Researcher: The target is an acylphosphatase from the Parcubacteria group: MRKRVKIRVFGRVQGVFFRTNAKTLAQELALSGWVRNKPDGSVGIEVEGDVTALSQFFDWCKQGTRYAKVERIESQEIPCEYSKDFCIL

The starting binder is a nanobody: EVQLVESGGGLVQTGDSLRLSCAASGSSSRFLTMAWFRQAPGKQRELVARVFSLGITSYADFAKVRFTISRDTAKQTVYLQMSSLRPEDTAVYYCAVKDKASTYWGQGTQVTVSS

Predicted complex (target, then binder):
């Protein structure tokens, strides 16, 4: 079952290799979408693919890298775009 | 059926190091993640660390400095290197592995850290 999820990650999450690790993991899990730093200090993500892979990606986001301090996560299902790649924006 | 065998636990003193290992055997499934959890008496089981097949890791906040997870894919084995151990690290440590369908748990190995 394919879904797309919009995720926002709050905390000390910029400047801690969050985006590069998210891209590598998304590629491992065959997920598409994007990750970017937001002006408010959060990390914004859209990620699309199989629900089992999305669950594992989301579990990783709860902890982030060992340099991160994830304080809060927001998520919302959104329509699929059938994108093919996962990019840092 | 997936079988998980943990080892490496024991009684140590504050400041010591331990290395836990967990060998997975059974079906030839390629595991998406391997992880360590721990449970102290009267507390809920909590994540310590996890590692994905290409080496991406995550750690609970208490583990981010003192613990390192790694995996040997050829042996289907996951390790937890624990350093600077403290009495609050006393717990049963459980290995867990996840494929696409299921999570499998080991029986646990006791780690006891004396002051």
């Amino acid at each position: 079952m394919r879904k797309r999820v919009k995720i926002r990650v709050f905390g000390r999450v910029q400047g801690v290799f969050f985006r590069t690790n998210a891209k590598t993991l998304a590629q491992e899990l065959a997920l598409s979408g994007w990750v970017r730093n937001k002006p408010d200090g959060s990390v914004g993500i859209e990620v699309e693919g199989d629900v089992t892979a999305l669950s594992q990606f989301f579990d990783w986001c709860k902890q982030g890298t060992r340099y991160a301090k994830v304080e809060r996560i927001e998520s919302q299902e959104i329509p699929c775009e059938y994108s093919k790649d996962f990019c840092i924006l | 059926e997936v079988q998980l065998v943990e080892s490496g636990g024991g009684l140590v003193q504050t400041g010591d190091s331990l290395r836990l290992s967990c060998a997975a055997s059974g079906s030839s499934s390629r595991f998406l993640t391997m992880a360590w959890f721990r449970q102290a008496p009267g507390k809920q089981r909590e994540l310590v660390a996890r590692v994905f097949s290409l080496g991406i890791t995550s750690y609970a906040d208490f583990a981010k400095v003192r613990f390192t997870i790694s995996r040997d894919t050829a042996k289907q084995t996951v390790y937890l290197q624990m350093s600077s151990l403290r009495p609050e690290d006393t717990a049963v440590y459980y290995c867990a592995v996840k494929d696409k369908a299921s999570t499998y748990w080991g029986q646990g190995t006791q780690v006891t850290v004396s002051s």

Where do the two meet?

Modeller: All structures and outcomes here are computed rather than measured, with binding judged from predicted complexes and their interface scores. Numbering runs sequentially along each chain and follows no antibody scheme.

The target's site comprises one helical stretch with N21, T24, L25, E28 and L29, another with Q56, D59, W60 and Q63, and a loop with G64, T65, R66 and A68. The binder's CDR2 lies across the helices, while its framework residues K64 and F67 hydrogen-bond to the loop. CDR1 and CDR3 both reach target Q56.

Researcher: Binder Y59, in CDR2, rests against target R66 and hydrogen-bonds to it. What does Y59F do?

Modeller: Predicted affinity is about the same, so the starting design remains the template, the design on which each new variant is built. Phenylalanine still lies against R66 but has no hydroxyl for the hydrogen bond. In this setting, the ring alone seems sufficient.

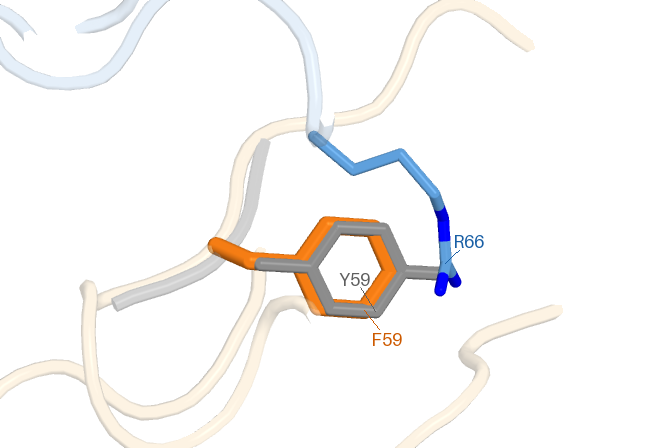
Y59F beside target R66, with the old side chain in gray, the new one in orange and the target residue in blue. Each close-up shows one of several predicted models, with close polar atoms joined by dashes; a bond that most other predictions lack is treated as absent in the text.

Researcher: Binder L54, also in CDR2, touches target E28 and bonds to it through the backbone. How does L54K fare?

Modeller: It is level with the template by the score and is not kept. Lysine preserves both interactions, while binder L32 loses contact with target Q56, and binder S58 with target Q63. No salt bridge to E28 appears, which may be why the positive charge brings no gain.

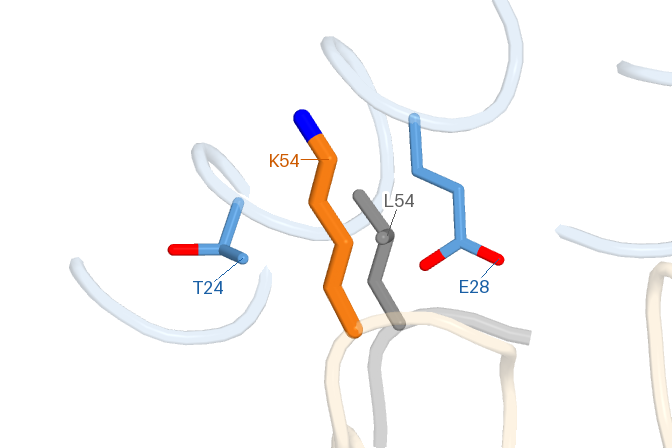
L54K with target T24 and E28.

Researcher: In CDR2, F52 sits against target L25 and W60. What about F52M?

Modeller: Predicted affinity is far lower, and the variant cannot be placed reliably on the target. Methionine is hydrophobic but flexible, so this surface probably needs the broad, rigid face of an aromatic ring.

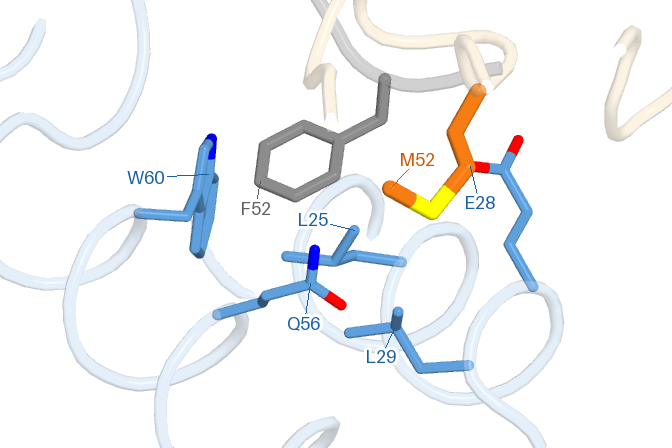
F52M among target L25, E28, L29, Q56 and W60.

Researcher: Over in CDR3, K98 leans on target Q56. What follows from K98D?

Modeller: That variant is inferior by the score. Aspartate makes no lasting contact with the target. The replacement also reverses the charge near target D59, so repulsion is a plausible cause.

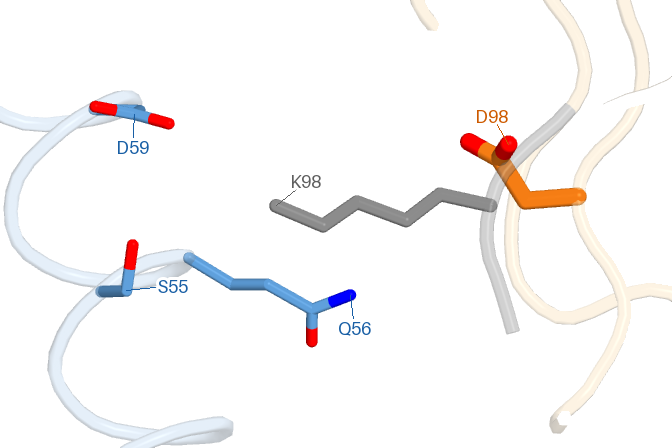
K98D with target S55, Q56 and D59.

Researcher: Binder S58, in CDR2, contacts target Q63. What happens with S58T?

Modeller: Predicted affinity falls sharply, and no dependable arrangement of the complex emerges. Threonine adds only a methyl group, but it branches right beside the backbone, where there may be little room.

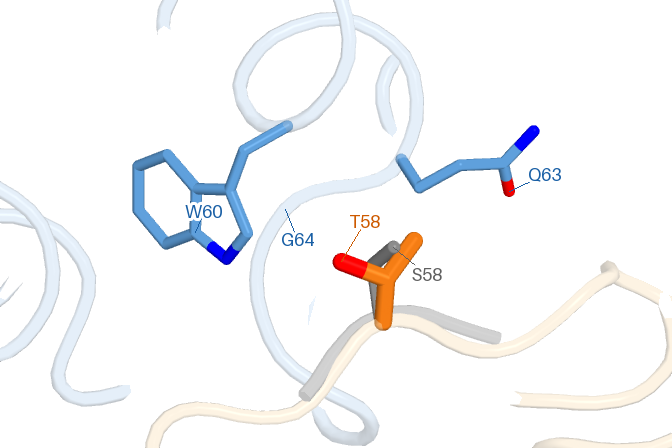
S58T beside target W60, Q63 and G64.

Researcher: G55 in CDR2 has no consistent partner on the target. How does G55P compare?

Modeller: By the score there is little difference, and glycine stays. Proline grazes target N21, while binder S53 and L54 lose their backbone hydrogen bonds to target E28, and L54 no longer rests against it. A stiffer loop might offset those losses, but the contacts alone do not explain the tie.

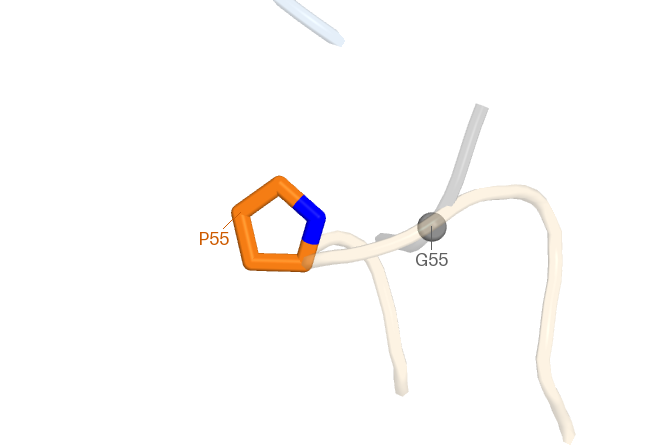
G55P, with no target residue near enough to draw.

Researcher: The backbone of binder T57, in CDR2, hydrogen-bonds to target W60. What does T57F give?

Modeller: Lower predicted affinity. The backbone bond survives and the ring finds no new partner, so the contacts offer no clear reason for the decline.

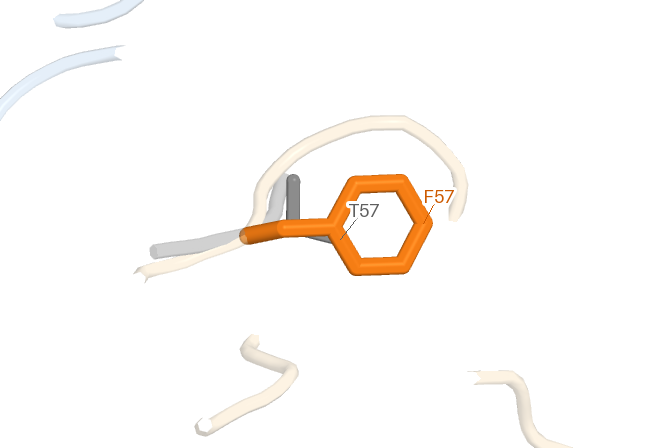
T57F, with no target residue within drawing distance.

Researcher: Its neighbour I56 nestles against target N21, T24, L25 and W60. What is the effect of I56V?

Modeller: Predicted affinity is higher, and this variant becomes the template. Valine keeps T24, L25 and W60 but no longer reaches N21. It is still branched and hydrophobic, and being one carbon smaller may let it settle more comfortably between the helices.

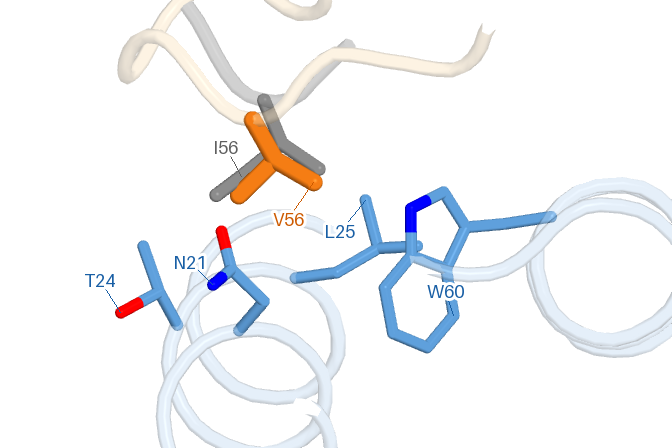
I56V among target N21, T24, L25 and W60.

Researcher: In this template, binder K98 only brushes target Q56. And K98I?

Modeller: Predicted affinity hardly moves, so lysine is retained. Isoleucine has no stable contact with the target. Since the positive charge seems dispensable, the earlier penalty for aspartate more likely comes from adding an acid than from removing lysine.

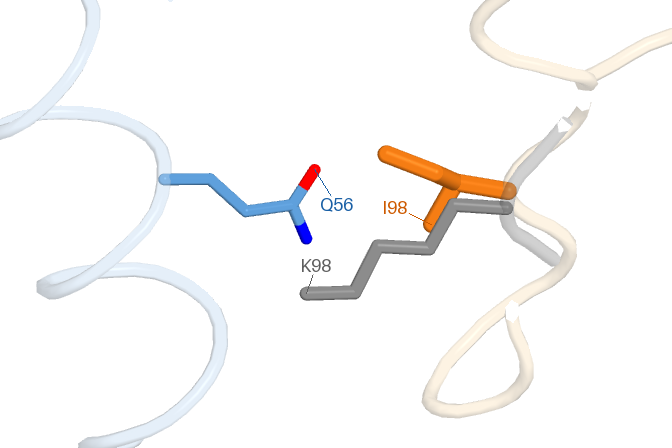
K98I near target Q56.

Researcher: Binder F52 still lies against target L25 and W60. How does F52P turn out?

Modeller: It is far inferior by the score, with no trustworthy placement on the target. Proline removes the aromatic face, as methionine does, and may also distort the backbone in CDR2.

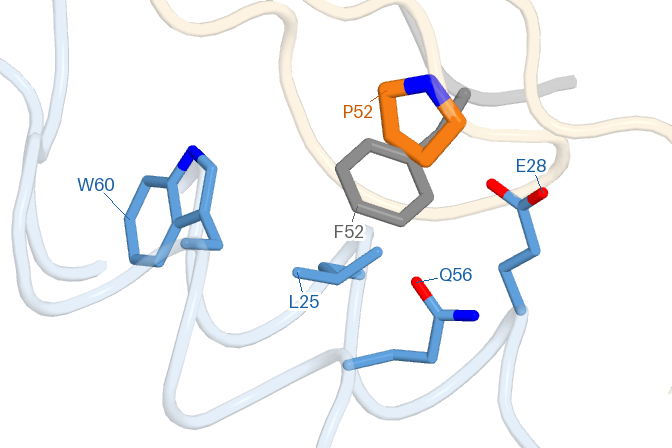
F52P laid onto the earlier design's pose, with target L25, E28, Q56 and W60.

Researcher: In CDR1, L32 now rests on target E28, L29 and Q56. What does L32R do?

Modeller: It lowers predicted affinity. Arginine only skims those same residues and forms no salt bridge with E28. Leucine's compact hydrophobic shape probably suits the patch around target L29 better than a long, charged side chain does.

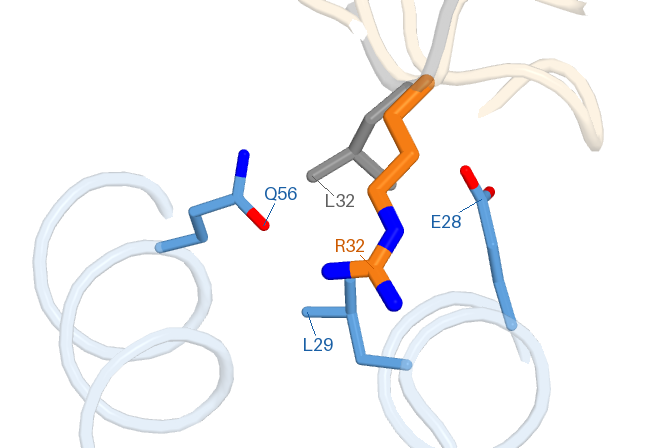
L32R with target E28, L29 and Q56.

Researcher: Back at binder S58, which touches target Q63, what comes of S58L?

Modeller: This variant is superior by the score, making I56V+S58L the template. Leucine keeps Q63 and also reaches target W60, although binder F52 loses its own contact with that tryptophan. Leucine branches farther from the backbone than threonine, which may let it cover the indole ring without crowding near its base.

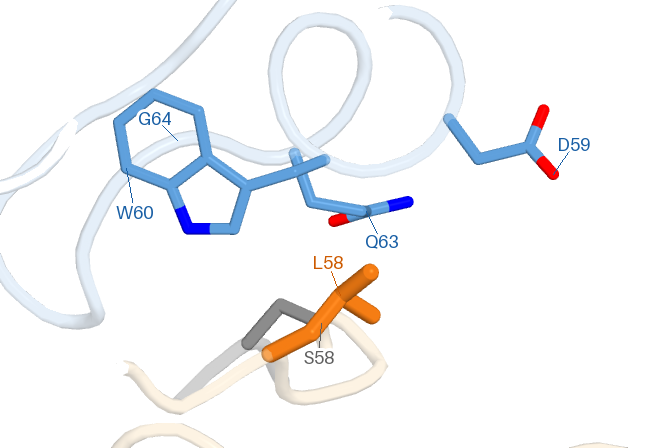
S58L among target D59, W60, Q63 and G64.

Researcher: Binder Y59 still touches and hydrogen-bonds to target R66. What does Y59F do on this template?

Modeller: Here predicted affinity is lower, so tyrosine stays. As before, the ring contact persists and the hydrogen bond goes. That bond may matter more after the replacements at binder positions 56 and 58, though the contacts do not show why. A replacement that is neutral on one template need not be neutral on another.

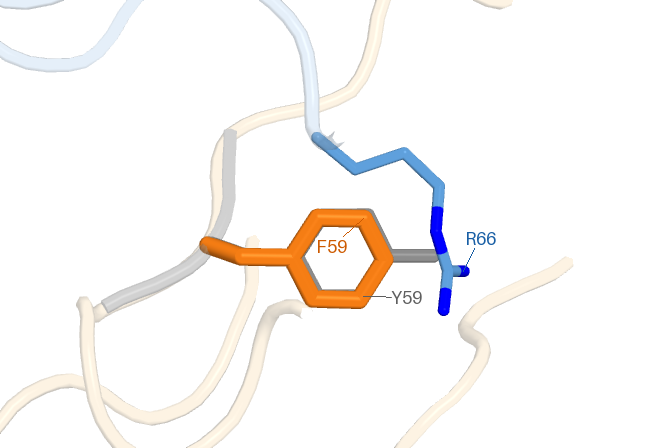
Y59F next to target R66.

Researcher: A101 in CDR3 makes no regular contact with the target. What about A101S?

Modeller: The two are comparable by the score, and the template is unchanged. Serine also finds no steady partner, as might be expected for a small change outside the contact surface.

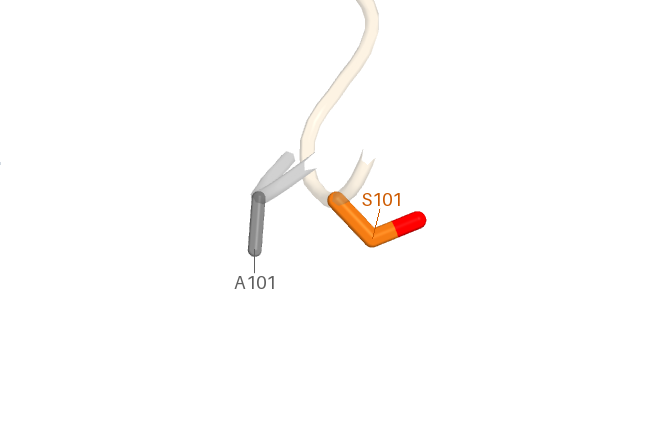
A101S, with no target residue close enough to show.

Researcher: Binder L54 now lies against target T24 and E28, with its backbone bonded to E28. How does L54P fare?

Modeller: Predicted affinity is much lower, and the binder's position becomes uncertain. Proline lacks the backbone NH that leucine and lysine can both donate. Yet G55P loses the bond to E28 without a penalty, so proline at position 54 probably also forces an unsuitable loop shape.

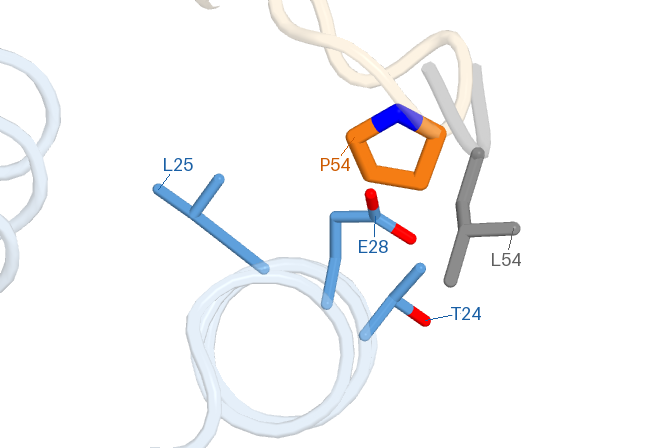
L54P beside target T24, L25 and E28.

Researcher: At this point binder F52 rests only on target L25. What happens with F52W?

Modeller: Predicted affinity rises, and the template becomes F52W+I56V+S58L. Tryptophan spreads across target L25, E28 and W60 and hydrogen-bonds to target Q56. Its larger aromatic face and ring NH seem to suit a hydrophobic patch with a polar rim, and neither methionine nor proline offers those features.

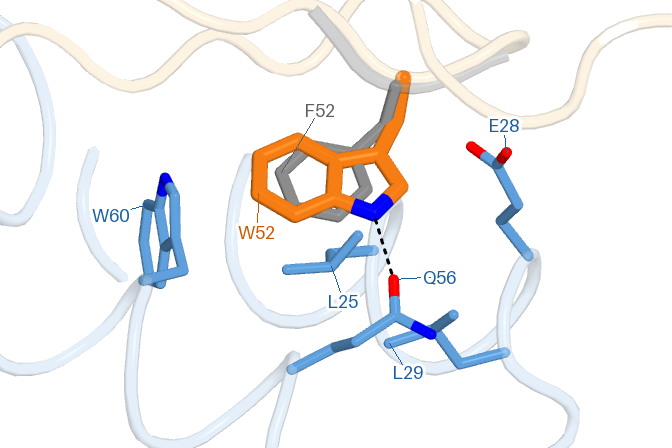
F52W among target L25, E28, L29, Q56 and W60.

Researcher: Binder V56 contacts target T24, L25 and W60. How does V56T compare?

Modeller: It is inferior by the score. Threonine keeps L25 and W60, but both it and binder L54 lose touch with T24. Its shape is close to valine's, so the likely cost is placing a hydroxyl against a largely nonpolar surface.

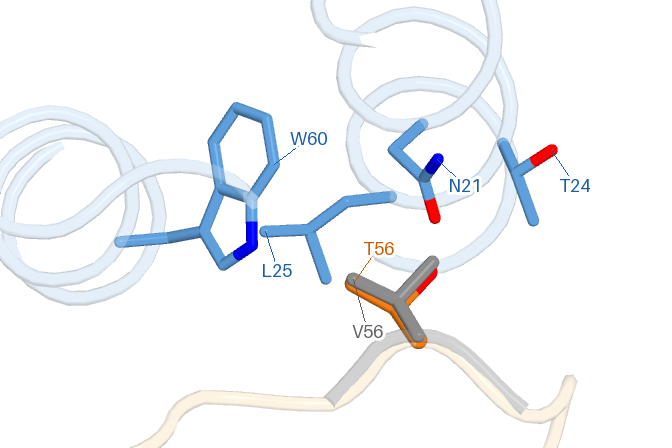
V56T with target N21, T24, L25 and W60.

Researcher: With binder V56 still against target T24, L25 and W60, what does V56Y give?

Modeller: Far lower predicted affinity, and no convincing model of the complex. Tyrosine is probably too bulky for a space where even isoleucine does less well than valine.

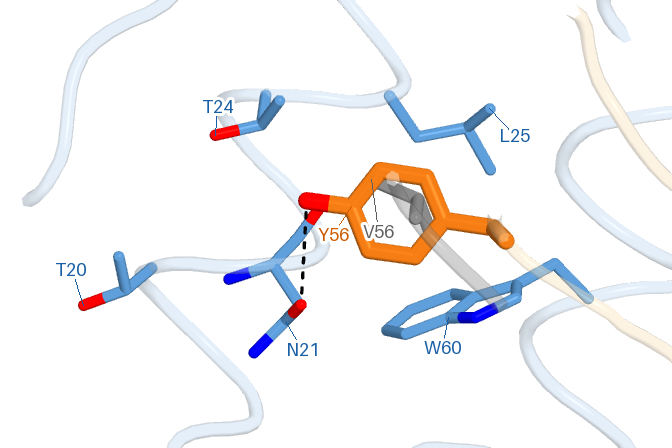
V56Y among target T20, N21, T24, L25 and W60.

Researcher: Which design comes out best overall?

Modeller: F52W+I56V+S58L, whose interface is modelled with confidence and whose predicted affinity is far higher than that of the starting design. Its sequence is: EVQLVESGGGLVQTGDSLRLSCAASGSSSRFLTMAWFRQAPGKQRELVARVWSLGVTLYADFAKVRFTISRDTAKQTVYLQMSSLRPEDTAVYYCAVKDKASTYWGQGTQVTVSS

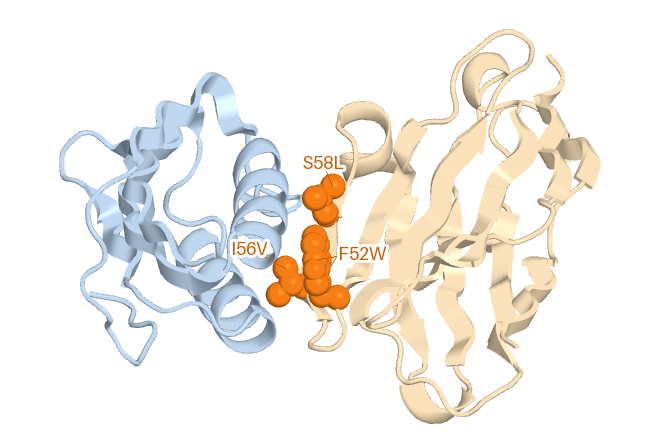
The whole final complex, with the target in pale blue, the binder in pale orange and the side chains changed by F52W+I56V+S58L as orange spheres.

Researcher: What does this target want from a binder?

Modeller: The predictions favor a CDR2 that fits closely around target L25 and W60. That means a large aromatic at binder position 52, preferably tryptophan, which also bonds to target Q56. Position 56 does best with small, nonpolar valine, and position 58 with leucine, which spans target W60 and Q63.

Polar contacts surround that core. Binder S53 and L54 hydrogen-bond to target E28, and the backbone of binder T57 to target W60. Target R66 is held by binder Y59, whose hydroxyl is worth keeping, and by framework K64, F67 and T68, although no variant tests those three.

On the binder, the predictions argue against losing the aromatic ring at 52, and against proline at 54, a polar or bulky side chain at 56, phenylalanine at 57, threonine at 58, arginine at 32 and aspartate at 98. Positive charges placed near target E28 bring no predicted gain, and every improvement comes from adjusting the size and shape of side chains around the hydrophobic patch.